# A helical minibinder against a phage tail assembly chaperone

The surface covered by the binder was a mostly helical face of a phage tail assembly chaperone from Xanthobacteraceae. It combined aromatic rings, small alanines and other nonpolar side chains, with charged residues scattered among them. An 86-residue minibinder lay across it, using its first two helices.

Target sequence: MDFEAGGHQYVSSKMDAFTQFHVARKLAPVVAEVLPILSKGIDLEKGITEIEPVMQAIAKMEETDVNYVLFACLAVVRRVQKGGGSVPIWNENARRLQFDDIEMPQMLQIAAYVLKDNLTSFMGAVPSSLTVTAK

Starting binder: DEEEEEDESAYERRFRRYFRALFREFFQELRAFVESGELDEETRARITARFDRAFERFYDFFMSNPDATDEERDEVLERLLREAEQ

All structures and effects described here came from computation, and none was measured experimentally. At each step, a script introduced mutations into the template, meaning the best binder so far, and the variant was compared with that template. Mutations always refer to the binder.

## The aromatic patch and its polar borders

Step 1 combined F15V and Y59W. The binder's Phe15, in helix 1, had packed on target Ala17, Phe18 and Phe21, while Tyr59, in helix 2, lay against the same rings and hydrogen-bonded to target His22. Predicted affinity was far lower, and no reliable complex emerged. Shrinking one side chain while enlarging the other may have spoiled their joint fit.

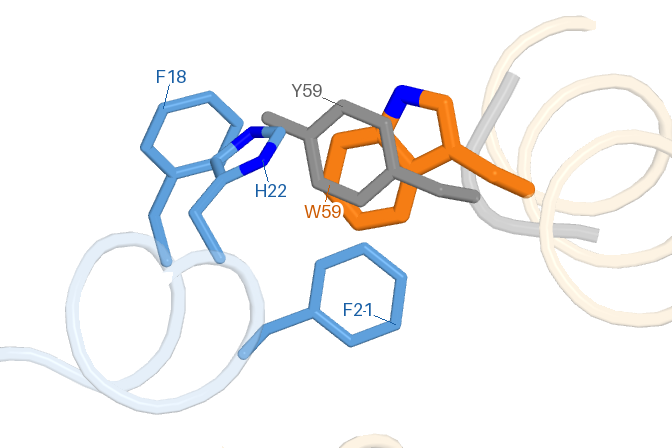
Y59W beside target Phe18, Phe21 and His22, with the old side chain gray, the new one orange and target residues blue. Only one of the repeated predictions is pictured each time, with dashes for its possible hydrogen bonds; a bond that most other predictions lack is treated as absent in the text.

In step 2, R16H and R44D replaced two arginines. Arg16 had touched target Ala17 and Phe122 and hydrogen-bonded to Gln20; Arg44 had bonded to the target's Pro29 backbone and formed a salt bridge with Glu33. The variant had much lower predicted affinity and an uncertain placement. Histidine probably lacked the reach, and aspartate would face a like charge.

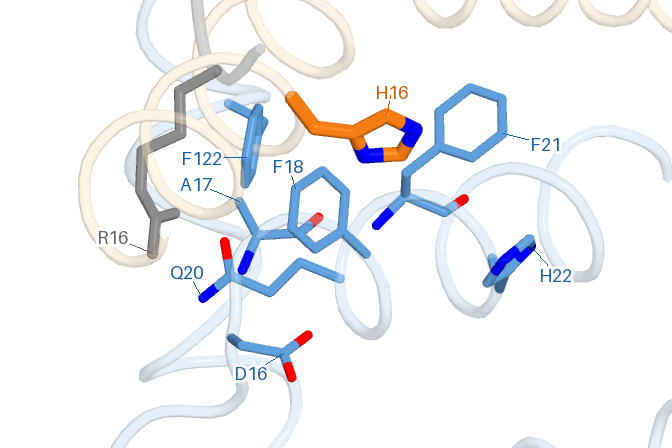
R16H, laid onto the earlier pose, near target Ala17, Gln20 and Phe122.

## The middle of the interface

Step 3 brought R20M, F23H and R44E. The binder's Arg20 had rested on target Phe122, Phe23 on target Phe21, Ala24 and Arg25, and Arg44 had paired with target Glu33. Predicted affinity fell sharply, leaving no trustworthy pose. Another acid at position 44 and a polar ring at position 23 were both plausible causes.

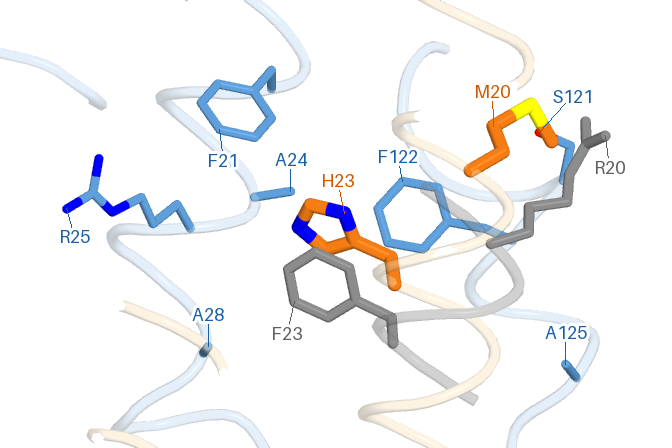
F23H and R20M among target Phe21, Ala24, Arg25 and Phe122.

Step 4 paired F23V with F26M, changing the ring over target Ala24 and its neighbor on target Ala28. The result was far lower predicted affinity, with the binder's position unresolved. Alanines offer little bulk of their own, so covering them may have required large binder side chains.

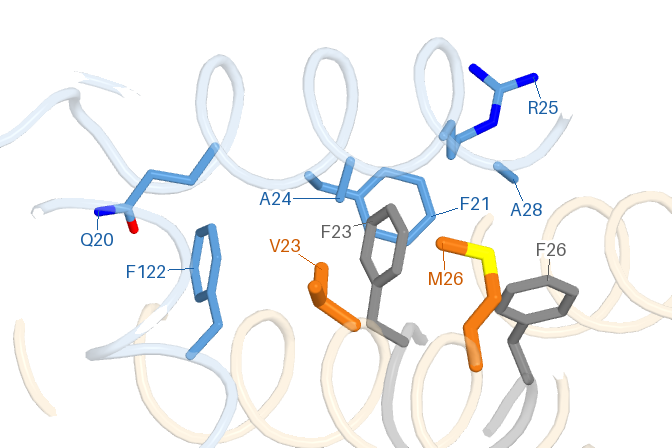
F23V and F26M near target Phe21, Ala24 and Ala28.

F15H and E56L made up step 5. Phe15 had sat against target Phe18 and Phe21, and Glu56 had formed a salt bridge with target Arg25. Predicted affinity was much lower, and the complex could not be modelled with confidence. Histidine may have been too polar for the aromatic patch, though leucine's share was unknown.

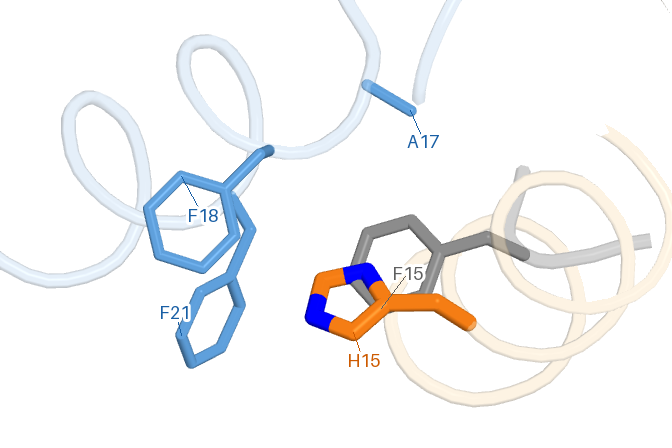
F15H beside target Ala17, Phe18 and Phe21.

Step 6 introduced F23L, F26K and M63L. The two phenylalanines had covered the target from Phe21 to Ala28, and Met63 had touched target Phe18. A large drop in predicted affinity followed, without a dependable pose. Leucine offered less surface than the ring at position 23, and lysine probably brought charge to a nonpolar spot.

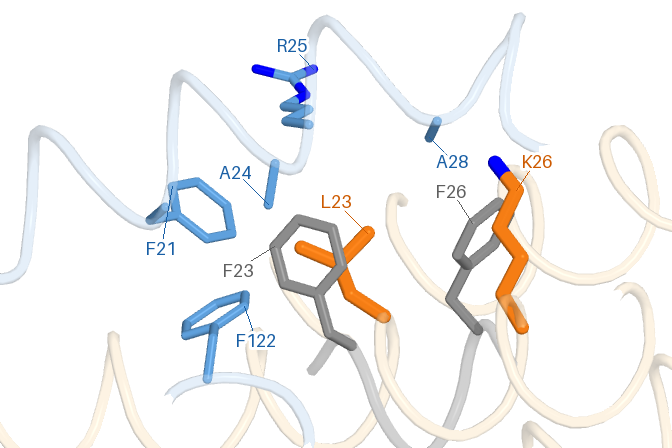
F23L and F26K near target Phe21, Ala24 and Ala28.

## Along helix 1 and around target Arg25

Step 7 tested E12Y with R20F. Glu12 had hydrogen-bonded to the backbone of target Ala17 and packed on Asp16 and Phe18, despite sharing the aspartate's charge. Arg20 had lain on target Phe122. Predicted affinity came out far lower, and no clear docking arrangement remained. Rigid rings may have fitted poorly where flexible polar chains had been.

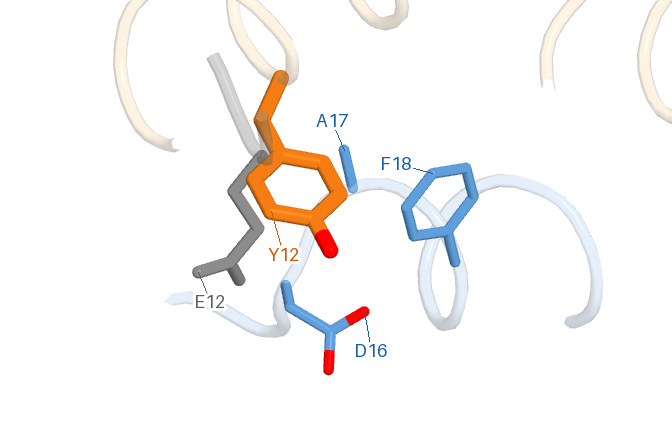
E12Y beside target Asp16, Ala17 and Phe18.

In step 8, R16V and E56Q altered the binder's partners for target Gln20 and Arg25, respectively. Predicted affinity was much lower. Gln56 still hydrogen-bonded to that arginine, but Val16 only grazed target Ala17 and Ser121, and the binder's Glu12 lost its backbone hydrogen bond. As with histidine, a shorter residue at position 16 seemed unable to replace arginine.

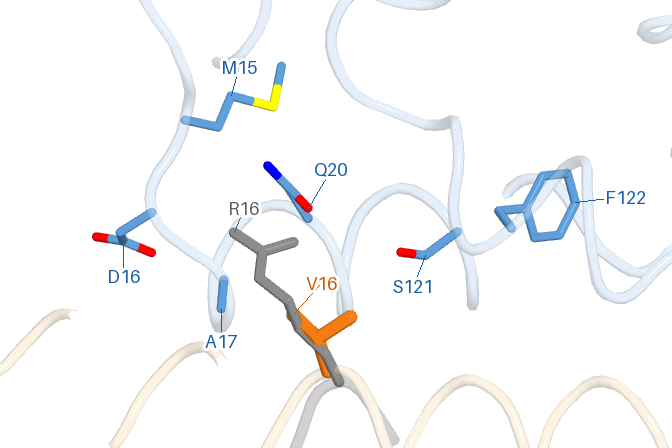
R16V near target Ala17, Gln20, Ser121 and Phe122.

Step 9 combined Y11F, F27N and D52S. Tyr11 had packed on target Phe18, Phe27 on target Val31, Met123 and Val126, and Asp52 had formed a salt bridge with target Arg25. This variant's predicted affinity was lower. Phe11 kept its contact, but Asn27 scarcely reached the target, and both binder salt bridges to Arg25 disappeared. Lost nonpolar packing and lost charge pairing could each have contributed.

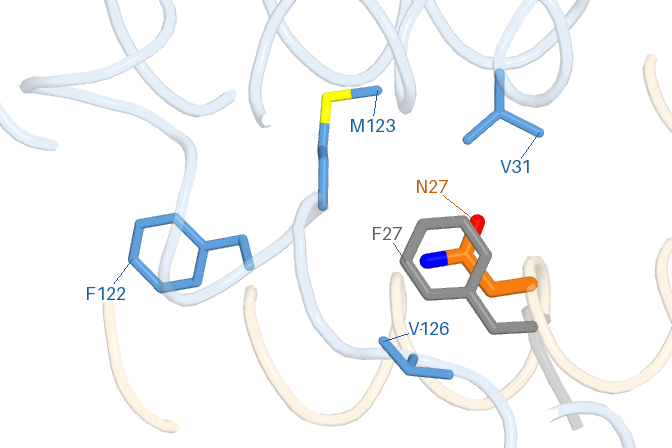
F27N among target Val31, Phe122, Met123 and Val126.

Step 10 made E12P and E35L. Glu12 had bonded to the target's Ala17 backbone, whereas Glu35 had no lasting target contact. Predicted affinity dropped steeply, and the modelled placement was unreliable. Proline could not supply that hydrogen bond and may also have distorted helix 1.

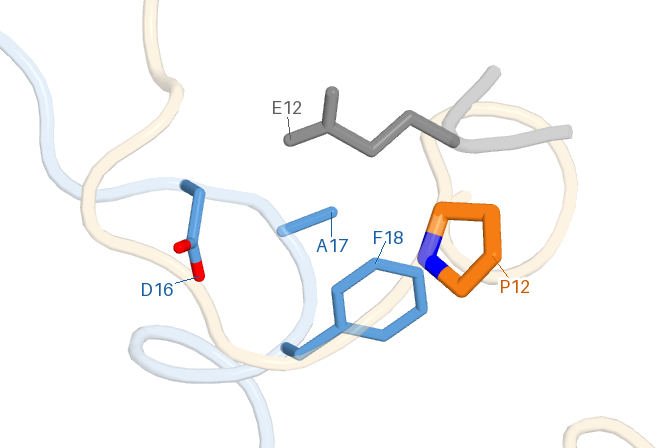
E12P, laid onto the earlier pose, beside target Asp16, Ala17 and Phe18.

Step 11 joined F19H, F26L and E35L. Phe19 had nestled among target Gln20, Phe21, Ala24 and Phe122, Phe26 had covered target Ala28, and Glu35 had lacked a steady partner. The prediction was for far lower affinity, with no convincing complex. Histidine's polarity may have been costly in this largely nonpolar site, as may the smaller residue at position 26.

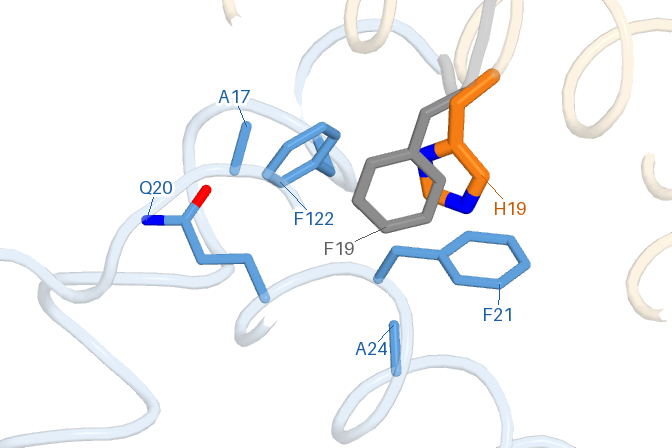
F19H, laid onto the earlier pose, among target Gln20, Phe21, Ala24 and Phe122.

Step 12 tried R31M and F55Y. The binder's Arg31 had just brushed target Leu130, and Phe55 had packed on target Phe21 and Arg25. Predicted affinity was markedly lower. Met31 reached target Ala32 and Leu130, and Tyr55 kept the old contacts, but the binder's Phe23 lost its packing on Phe21 and Arg25. The added hydroxyl may have disturbed this cluster, although the contacts did not establish that.

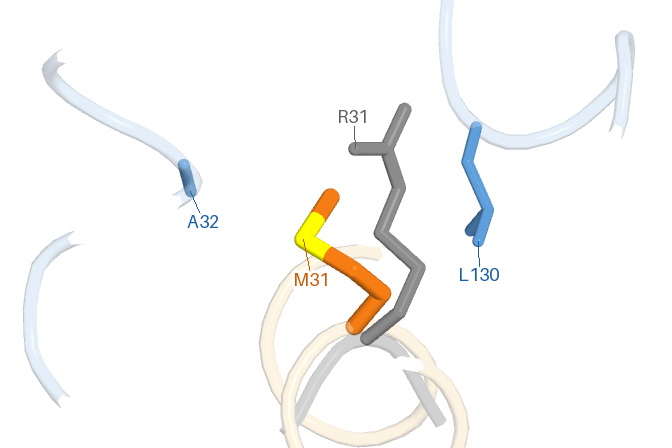
R31M near target Ala32 and Leu130, with the old binder laid onto the new pose.

## From the aromatic patch to target Met123

Step 13 combined F23W and F27L. Phe23 had lain on target Phe21, Ala24 and Arg25, and Phe27 on target Val31, Met123 and Val126. Predicted affinity was higher, and this variant became the template. Trp23 spanned target Ala24, Ala28 and Met123, while Leu27 touched Val31, Val126 and Leu130. The binder's Arg20 also gained a hydrogen bond to the target's Phe122 backbone. The larger ring probably covered the alanines better, with leucine making room while staying nonpolar.

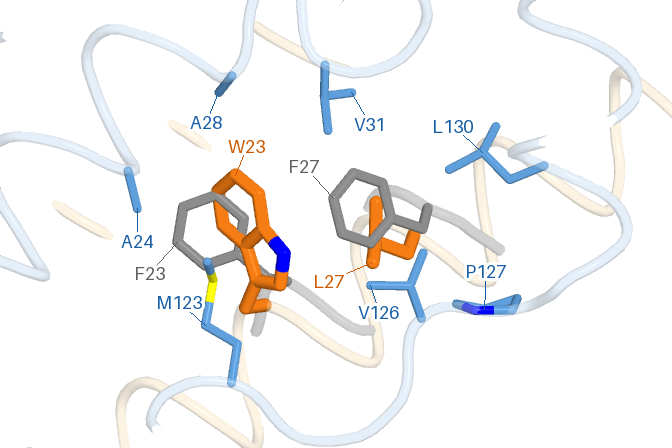
F23W and F27L among target Ala24, Ala28, Val31, Met123 and Leu130.

In step 14, E12G and F55L changed the residue bonded to target Ala17 and the ring on target Phe21 and Arg25. Predicted affinity was far lower than for the new template. Leu55 retained its partners, but Gly12 made only faint contact, and the binder's Arg20 lost its hydrogen bonds to the target backbone. Glycine may have loosened helix 1 as well as removing a useful side chain.

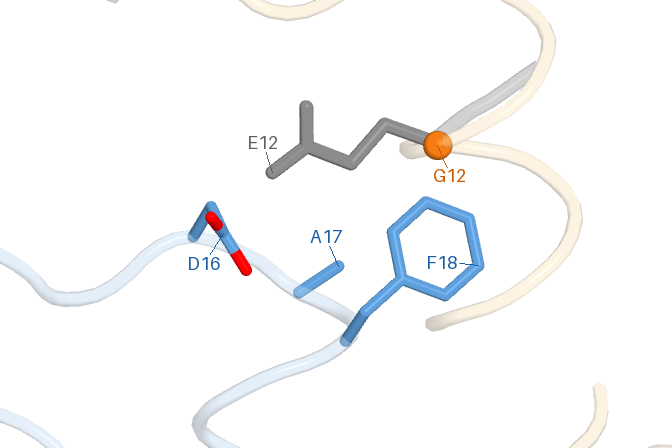
E12G beside target Asp16, Ala17 and Phe18.

Step 15 introduced S9T, F19M and E56S. Ser9, in a loop, had no persistent target contact; Phe19 had packed on target Phe21, Ala24 and Phe122, and Glu56 on target Arg25. The trio gave higher predicted affinity and was carried forward. Thr9 still had no steady partner, Ser56 hardly touched the target, and Met19 packed on target Gln20, Phe21 and Phe122. The binder's Trp23 gained contact with target Phe122, and its Leu30 and Val34 reached target Leu130 and Thr131. Flexible, nonpolar methionine may have let the helix settle, though its effect was not isolated.

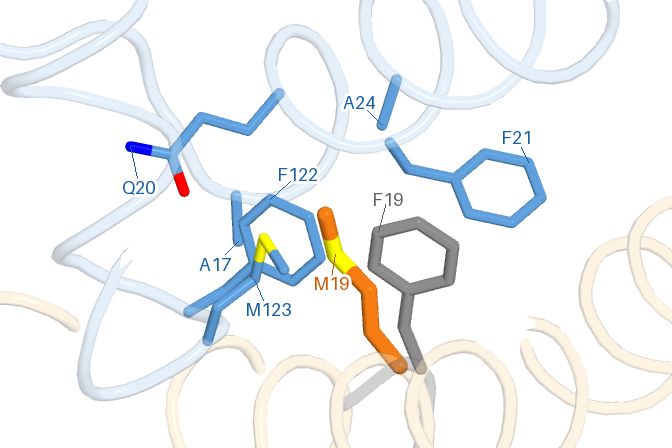
F19M among target Gln20, Phe21, Ala24 and Phe122.

## The target's C-terminal stretch

Step 16 paired R20N with V34L. Arg20 had packed on target Phe122 and bonded to its backbone, and Val34 had touched target Thr131. Predicted affinity fell a long way. Asn20 bonded to the backbones of target Ser121 and Phe122, but the binder shifted, Leu34 found no stable contact, and Leu30 left target Leu130. Keeping those bonds with a shorter side chain may have pulled the helix out of place.

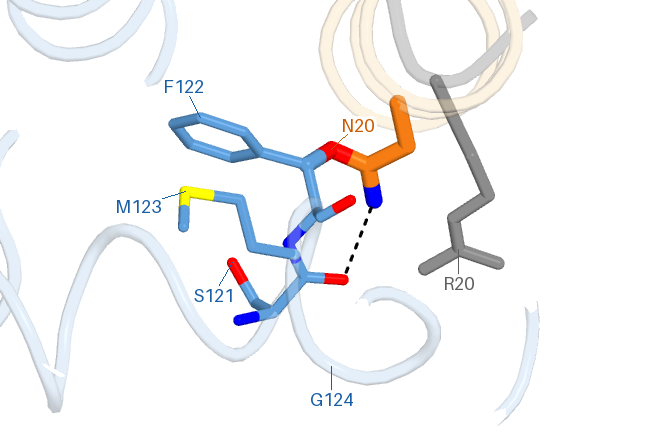
R20N near target Ser121, Phe122, Met123 and Gly124.

Step 17 made F26L, R31L and E35K. Phe26 had covered target Ala28 and Val31, Arg31 had skimmed target Leu130, and Glu35 had no regular partner. Much lower predicted affinity resulted. Leu31 packed on target Leu130 and Lys35 remained unpaired, while Leu26 barely reached target Ala28. Losing the ring was a likely cause, consistent with every other replacement at position 26.

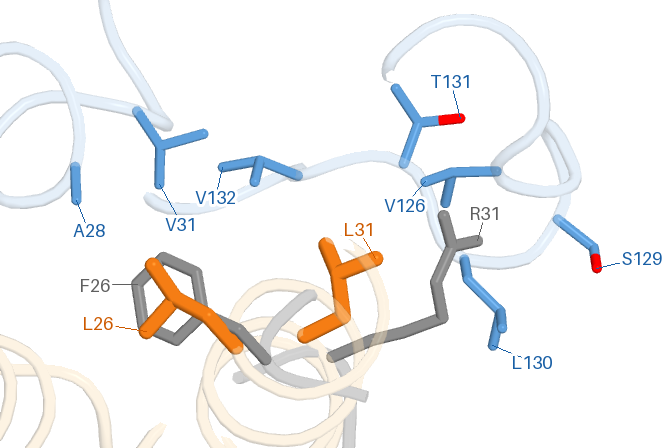
R31L and F26L near target Ala28, Val31 and Leu130.

Step 18 tested R31A and E85R. Arg31 had only light contact with target Leu130, and Glu85, in helix 3, had no steady contact. Predicted affinity was higher, so both mutations were kept. Ala31 packed on target Pro127 and Leu130, the binder's Glu35 gained a hydrogen bond to target Ser129, and Arg85 stayed out of the interface. A small side chain at position 31 probably allowed a closer approach than arginine, methionine or leucine.

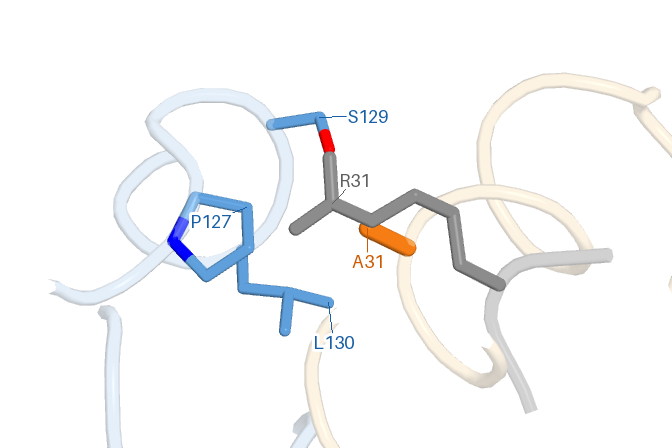
R31A beside target Pro127, Ser129 and Leu130.

## What this surface asks of a binder

The best design came from step 18 and carried S9T, F19M, F23W, F27L, R31A, E56S and E85R. Its interface was modelled confidently, and its predicted affinity was far higher than the starting binder's.

Final binder: DEEEEEDETAYERRFRRYMRALWREFLQELAAFVESGELDEETRARITARFDRAFSRFYDFFMSNPDATDEERDEVLERLLREARQ

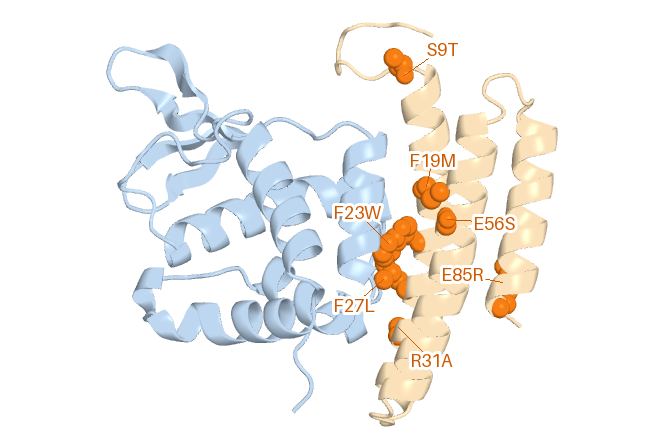
The final complex, with the target pale blue, the binder pale orange and side chains that differ from the start as orange spheres.

Since mutations always came in groups, preferences at single positions remained inferences. The predictions favored a continuous nonpolar face on the binder. Its Phe15, Phe55 and Tyr59, supported by Tyr11 and Met63, covered the target's Phe18 and Phe21. Methionine suited binder position 19, large aromatic rings suited 23 and 26 over the target's alanines, and leucines at 27 and 30 with a small alanine at 31 fitted around target Leu130.

At the borders, the predictions favored keeping the binder's Glu12 near target Ala17, long arginines at 16 and 20 for hydrogen bonds, Arg44 opposite target Glu33 and Asp52 opposite target Arg25. An acid at binder position 56 was dispensable. The binder features to avoid, by these predictions, were polar residues in the nonpolar face, smaller side chains at 23 or 26, bulk at 31, proline or glycine at 12, and a negative charge at 44.